Engineer: The target is an MxaD family protein from Pseudomonadota.

Target sequence: MATVRKQFRSARLADEVWALLRRFEAVHEMAPGFVTATKMEPSGARMVMFANGTEVREWLVSSDDAERRLVYAILDHPRIQHYSATAQVLEDGDGCRFVWTVDFLPDAMAGTQTASMEAGLAAMAKVLG

Starting minibinder sequence: NPEAARILAAQIRTIRALRARHERERPGSDDPARNQRADELTEDAFIYAGWGQFHVKQGNDDLAARLIASTQETIERMRALL

Co-folded model of the target and the binder:
Amino acid sequence: MATVRKQFRSARLADEVWALLRRFEAVHEMAPGFVTATKMEPSGARMVMFANGTEVREWLVSSDDAERRLVYAILDHPRIQHYSATAQVLEDGDGCRFVWTVDFLPDAMAGTQTASMEAGLAAMAKVLG
Amino acid sequence: NPEAARILAAQIRTIRALRARHERERPGSDDPARNQRADELTEDAFIYAGWGQFHVKQGNDDLAARLIASTQETIERMRALL
Repeated sequence: MATVRKQFRSARLADEVWALLRRFEAVHEMAPGFVTATKMEPSGARMVMFANGTEVREWLVSSDDAERRLVYAILDHPRIQHYSATAQVLEDGDGCRFVWTVDFLPDAMAGTQTASMEAGLAAMAKVLG
Repeated sequence: NPEAARILAAQIRTIRALRARHERERPGSDDPARNQRADELTEDAFIYAGWGQFHVKQGNDDLAARLIASTQETIERMRALL
């Protein structure tokens, strides 16, 4: 199983960034230009459309206000055997740190997963950093 | 960066041509593992190129250059498979 972890520091307060992150249906607001649209399905999954033209269905695993921690998964993708993602907001001085960790199979996804997460961090950093 | 944009556009045309060749040759090459690998390389190449185009639009020249390189490496693997 491969893991990619990325982070950036934001001058915003942790609670401010968490208020955006916790809204599972509105992930496009955290990373405008990276996520172009989000649509909730009746099942509770979110269909996420990315600027590169790809789409994925993501399932909420847990949302913890006390830890400012969101966990989501991809469960029904033909190429993805395992995908668990954690997004967490940590206090960091007078601002915060966003930490994004994804564990996945197959290991061969590591290149494209890294590229996708780098694009996401670039977009988030322009808005929140 | 207009140069990066031109390179990525040419790479995308190449990916489409290689995919089209793979689709034409699929019936004459009944090898499920090779066909799956060709489909996976094609998907990866489009993912890299798409993020390359994103970085061009955002003005992230260093990231755009890295995605061009990743796209080209994947194109070479697509060619080697065919």

Analyst: The structures and outcomes discussed here are all computed predictions, plausible but not confirmed by measurement.

Engineer: With the starting design as our template, is there any binding benefit from W51N?

Analyst: None. It's predicted to be a large liability. Trp51, on the binder's second helix, lies against the target's Phe34, Phe50, Asn52, Ala115, Ser116 and Ala119, and hydrogen bonds to Ser116. With asparagine there, the binder has no reliable placement. This template probably depends on the broad ring to cover that largely nonpolar patch, and it keeps Trp51.

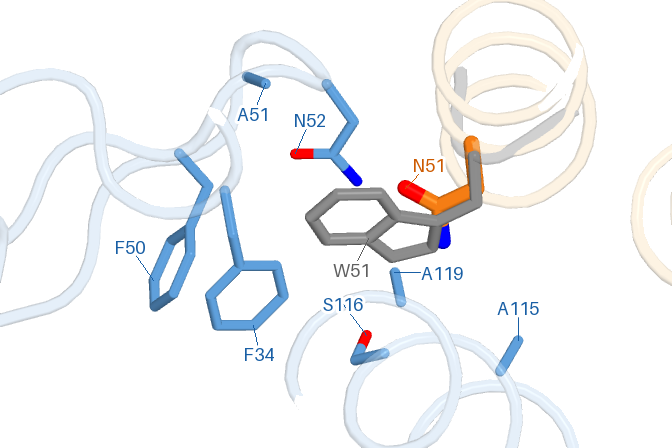
W51N laid onto the template's pose, with the old side chain in gray, the new one in orange and target residues, including Phe34, Phe50 and Ser116, in blue. Each close-up shows one of several predicted models, with close polar atoms joined by dashes; the text counts only contacts that most of the models share.

Engineer: How would E43D together with W51N change the binder's engagement with the target?

Analyst: It weakens predicted engagement, so the template stands. Besides losing the tryptophan, the variant shortens the binder's Glu43, which rests against the target's Arg79 and forms a salt bridge with it. Aspartate keeps the charge with less reach, but the modelled complex is too uncertain to show whether the bridge survives.

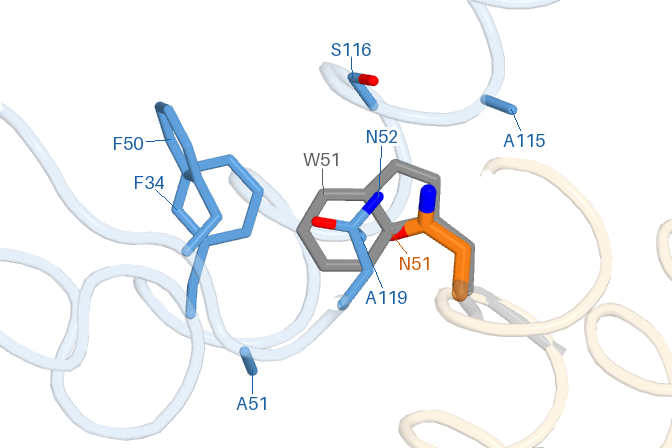
W51N from the E43D and W51N variant, laid onto the template's pose near target Phe34, Asn52 and Ser116.

Engineer: What verdict would you give E40Y with W51N?

Analyst: Unfavourable; predicted binding drops sharply, and neither is kept. Glu40, on the binder's second helix, leans on the target's Arg79, and tyrosine puts a bulky neutral ring in place of that acid. No convincing pose emerges. W51N is already very costly alone in this template, so the tyrosine's own effect is unclear.

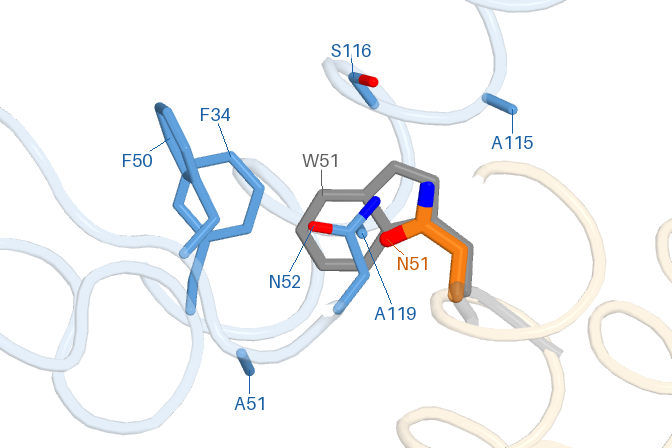
W51N from the E40Y and W51N variant, overlaid on the template's pose beside target Phe34, Phe50 and Asn52.

Engineer: Does binding gain anything from Y48W plus L67I?

Analyst: No, the pair is a major predicted liability. The binder's Tyr48 lies along Gly111, Thr112 and Ala115 of a target helix and hydrogen bonds to the Thr112 backbone. Leu67, on the binder's third helix, only grazes Ala115. The variant's position is unresolved. Tryptophan is larger and lacks the hydroxyl, which may spoil a close fit, though this step can't separate the mutations.

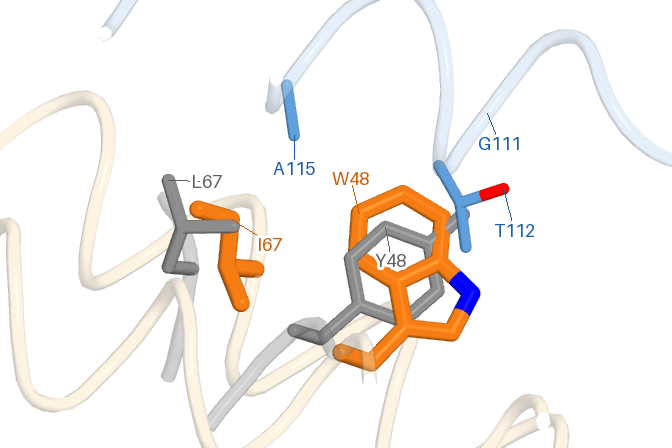
Y48W and L67I with target Gly111, Thr112 and Ala115.

Engineer: What happens to engagement with D44E and R79E in the binder?

Analyst: It weakens in the prediction. The binder's Asp44 forms a salt bridge with the target's Arg79 and sits against Thr112. The binder's own Arg79, on its third helix, makes no consistent target contact. A longer acid at 44 might fit poorly, or the charge reversal might act indirectly, but there is no dependable pose to decide from.

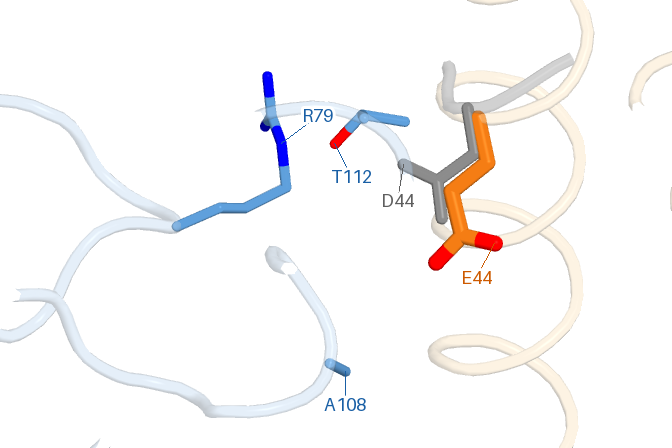
D44E with target Arg79, Ala108 and Thr112.

Engineer: And your verdict on E40Y combined with Y48Q?

Analyst: Unfavourable; expected binding falls a long way. The binder gives up both the acid beside target Arg79 and the ring lying along target Gly111, Thr112 and Ala115, and it can't be placed with confidence. Glutamine can hydrogen bond but offers no aromatic face. That may matter, although either mutation could contribute.

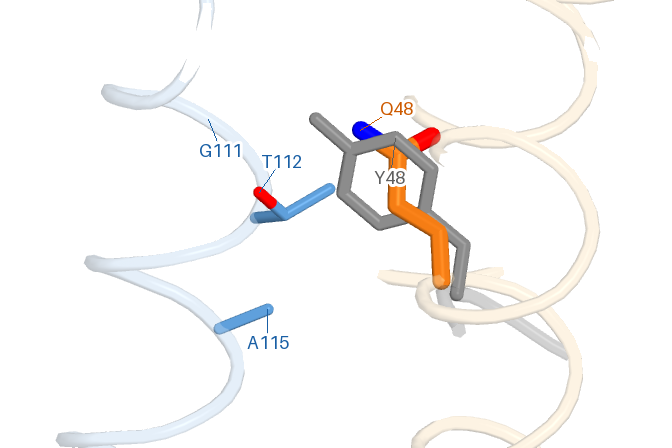
Y48Q beside target Gly111, Thr112 and Ala115.

Engineer: Any binding benefit from E40D?

Analyst: Yes, a large predicted benefit. The binder's Glu40 touches the target's Arg79 without forming a salt bridge. Asp40 keeps the contact and adds the bridge, joining the binder's Glu43 and Asp44 around that loop arginine. Since the charge is unchanged, the shorter side chain presumably positions its carboxylate better. E40D goes into the template.

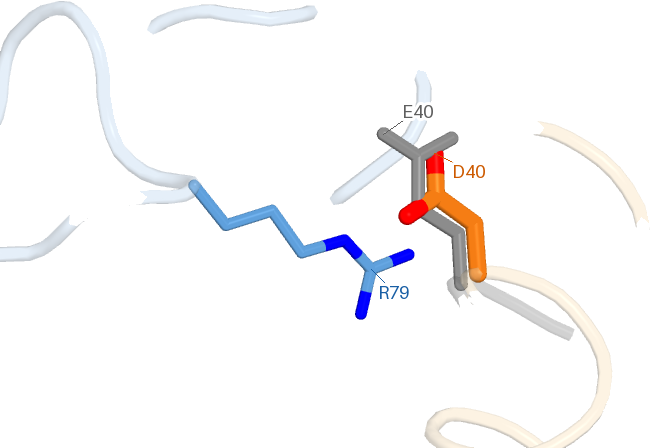
E40D next to target Arg79.

Engineer: With Asp40 in place, how would W51N change engagement?

Analyst: It greatly weakens predicted engagement. The tryptophan's packing around target Phe34 and Phe50 is removed, along with the ring's hydrogen bond to Ser116, and no clear binding arrangement replaces them. The added salt bridge apparently isn't enough to compensate, so the template stays as it is.

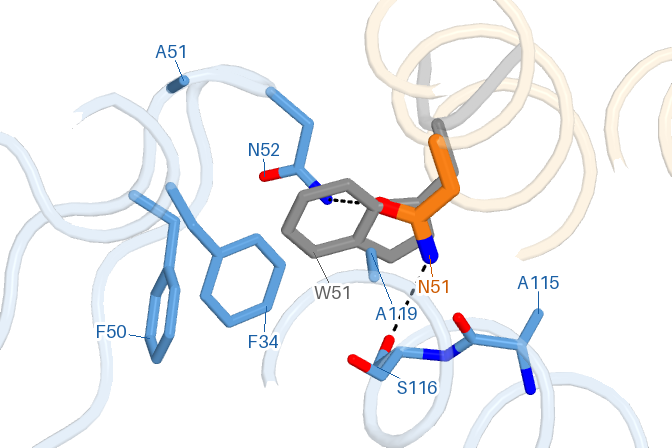
W51N among target Phe34, Phe50, Asn52 and Ser116.

Engineer: How do you judge D44I with W51Y?

Analyst: Unfavourable; computed binding goes down steeply. Isoleucine can't reproduce the salt bridge from binder Asp44 to target Arg79. Tyrosine keeps position 51 aromatic, but its shape and hydrogen-bonding group differ from those tryptophan presents to target Phe34 and Ser116. The pose is uncertain, and I can't apportion the loss.

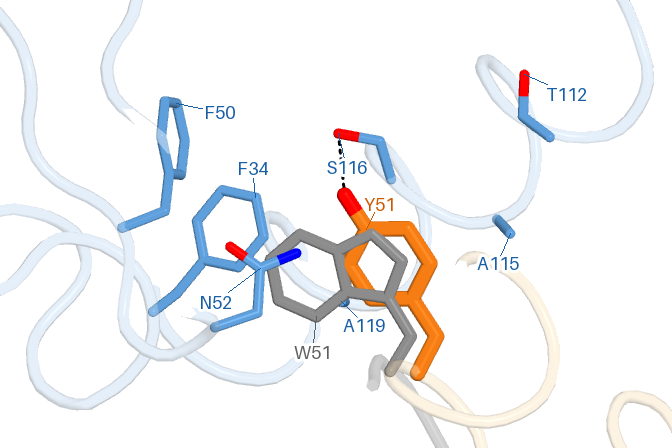
W51Y with target Phe34, Phe50, Thr112 and Ser116.

Engineer: Is there a benefit from L63F?

Analyst: Yes, binding is predicted to improve. Leu63, on the binder's third helix, only brushes the target's Glu118 and Ala122, whereas Phe63 settles against Glu118. The larger ring probably spans a gap and finds the nonpolar stretch of the glutamate side chain. The template now carries E40D and L63F.

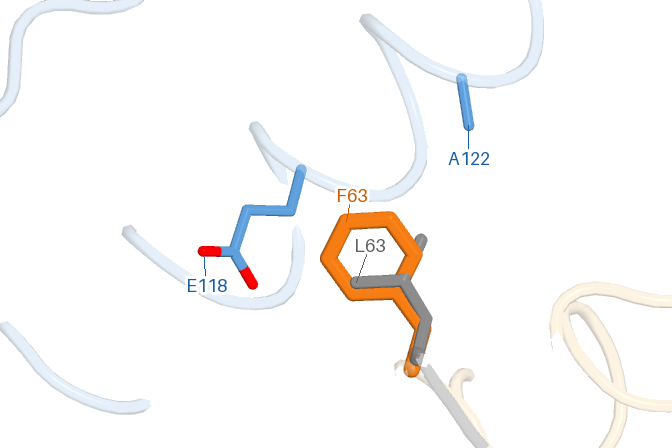
L63F near target Glu118 and Ala122.

Engineer: How would E43Q and W51I together affect engagement?

Analyst: They weaken it severely in the prediction. Glutamine removes the charge behind binder Glu43's salt bridge to target Arg79. Isoleucine at 51 is hydrophobic, but it is smaller than tryptophan and its side chain can't hydrogen bond to target Ser116. Either loss could matter, and the variant has no trustworthy pose to inspect.

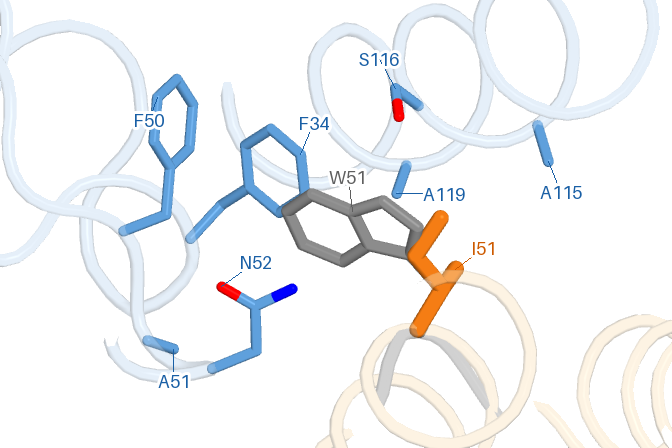
W51I with target Phe34, Asn52, Ser116 and Ala119.

Engineer: What is the verdict on F54R?

Analyst: Unfavourable; modelled binding is far lower. Phe54, on the binder's second helix, nestles against the target's Gly33, Phe34, Ala51 and Ala119. With arginine, the docking becomes uncertain. The likely trouble is a flexible, charged side chain on a nonpolar patch that offers it no opposite charge.

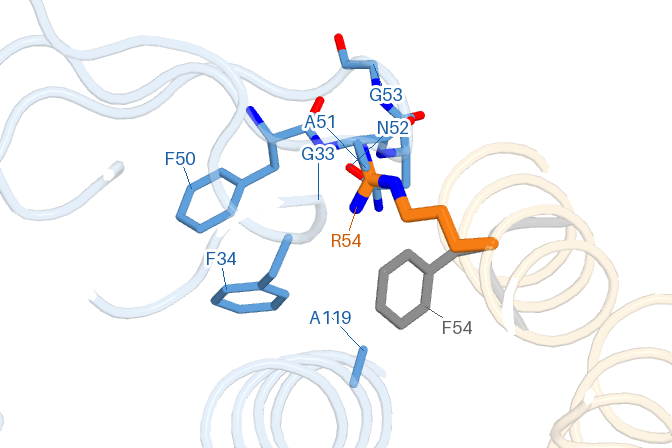
F54R laid onto the template's pose, with target Gly33, Phe34, Ala51 and Ala119.

Engineer: Any benefit from D40S with F54Y?

Analyst: No real benefit or harm is predicted, so the template is unchanged. The binder's Ser40 loses the salt bridge and hardly reaches target Arg79. Tyr54 still meets target Gly33, Ala51 and Ala119, though no longer Phe34. Elsewhere, binder Asp44 loses its bridge to target Arg79, and binder Gln58 loses its backbone hydrogen bond with target Lys126, while binder Glu43 gains a hydrogen bond to target His77. Gains may offset losses, so neither mutation is shown to be neutral alone.

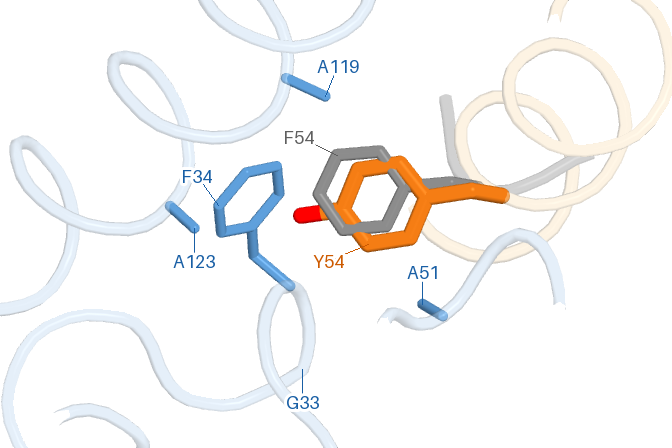
F54Y with target Gly33, Phe34, Ala51 and Ala119.

Engineer: How would N60Q change engagement?

Analyst: It weakens expected engagement. Position 60 is in the loop between the binder's second and third helices, and both amides only skim the target's Ala122 and Lys126. However, the nearby binder Gln58 loses its backbone hydrogen bond with Lys126. Asparagine readily adopts turn conformations, so it may hold the loop in the shape that bond needs.

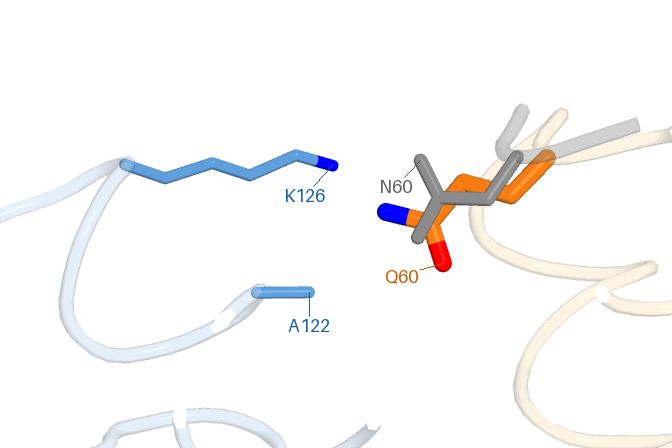
N60Q near target Ala122 and Lys126.

Engineer: What verdict would you give Y48S?

Analyst: Unfavourable; predicted binding falls heavily, and the binder finds no well-defined position. This step isolates the binder's Tyr48. Serine keeps a hydroxyl, but is probably too short to reach the backbone of target Thr112 or cover Gly111 and Ala115 as the ring does.

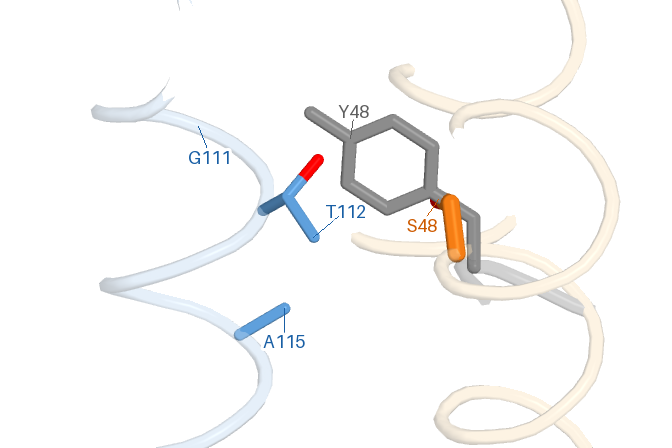
Y48S with target Gly111, Thr112 and Ala115.

Engineer: Does I47V bring any binding benefit?

Analyst: None. It's a predicted liability. Ile47, on the binder's second helix, rests on the target's Thr112, and so does valine. The contact partner doesn't explain the loss, though a side chain one carbon smaller may fill the space less well.

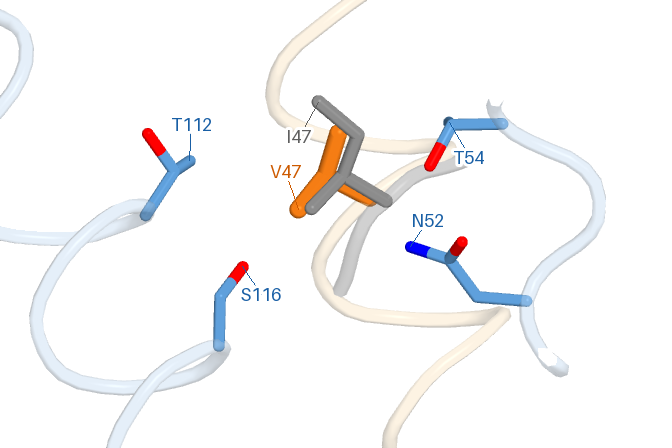
I47V with target Asn52, Thr54, Thr112 and Ser116.

Engineer: And how would I47L alter engagement?

Analyst: It weakens modelled engagement by a wide margin. Leucine also keeps the contact with target Thr112, so again the contacts give no explanation. Leucine and isoleucine are the same size but branch differently, which suggests that shape matters here. The template keeps Ile47.

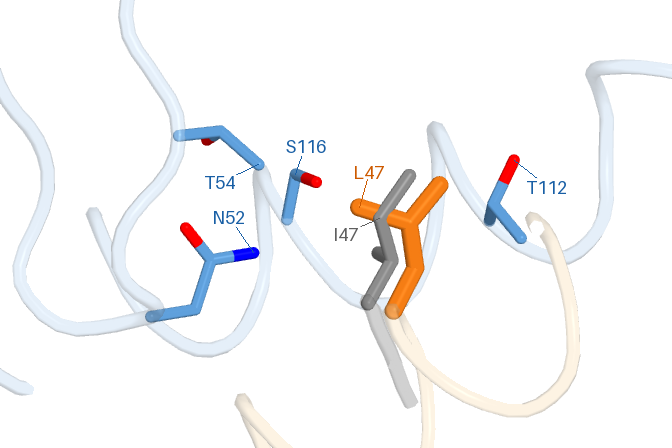
I47L with target Asn52, Thr54, Thr112 and Ser116.

Engineer: What is your verdict on W51N with K57E?

Analyst: Favourable; predicted binding goes up, and both enter the template. In place of tryptophan's broad packing, the binder's Asn51 sits against target Asn52 and hydrogen bonds to both Asn52 and Ser116, using the polar part of the patch. Position 57, also on the binder's second helix, has no persistent target contact as lysine or glutamate.

W51N alone is very costly in the earlier templates, so context seems decisive. This variant differs from those in having both Phe63 and Glu57. Added packing or altered charge might steady the binder enough for asparagine to make its bonds, but the contacts don't establish which, if either.

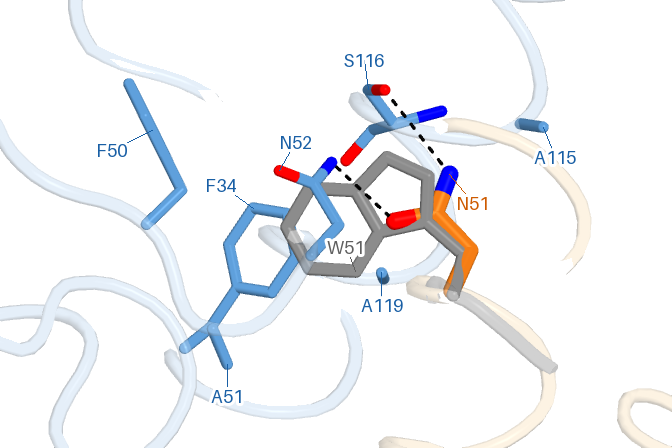
W51N with target Asn52, Ser116, Phe34 and Phe50.

Engineer: Which design ranks highest overall?

Analyst: The one carrying E40D, W51N, K57E and L63F. Its predicted binding is far better than the starting design's, and its interface is modelled with confidence.

Its sequence is: NPEAARILAAQIRTIRALRARHERERPGSDDPARNQRADDLTEDAFIYAGNGQFHVEQGNDDFAARLIASTQETIERMRALL

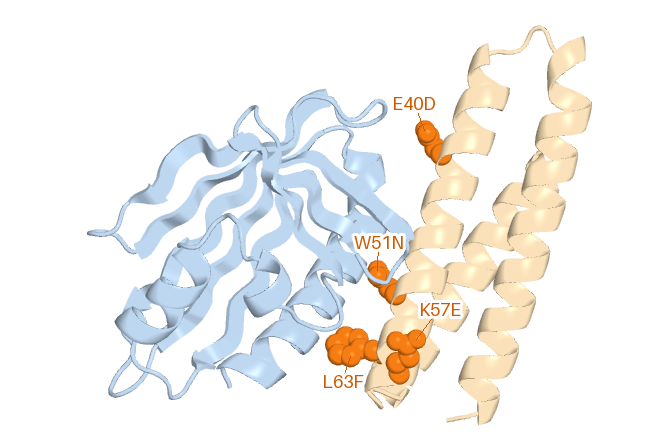
The whole final complex, with the target in pale blue, the binder in pale orange and the side chains changed by E40D, W51N, K57E and L63F as orange spheres.

Engineer: So what does this target want from a binder?

Analyst: The predictions favour an interface carried mainly by the binder's second helix. At one end, Asp40, Glu43 and Asp44 surround the target's Arg79, with the shorter acid preferred at 40. In the middle, Ile47 and Tyr48 fit against target Thr112, and an aromatic ring at 54 covers the patch around target Gly33 and Ala119, helped by the binder's His55. Further along, binder Gln58 hydrogen bonds to target Lys126, perhaps supported by the loop's Asn60, and binder Phe63 reaches target Glu118. Position 51 is favoured as a side chain that hydrogen bonds to target Ser116: tryptophan, or asparagine in the design that also has Glu57 and Phe63.

The predictions argue against valine or leucine at 47, serine at 48, arginine at 54, glutamine at 60, and asparagine at 51 in the other backgrounds tried. The remaining replacements at 43, 44, 48 and 51, and tyrosine at 40, also fare poorly, but they appear only in pairs, so their individual costs are unknown.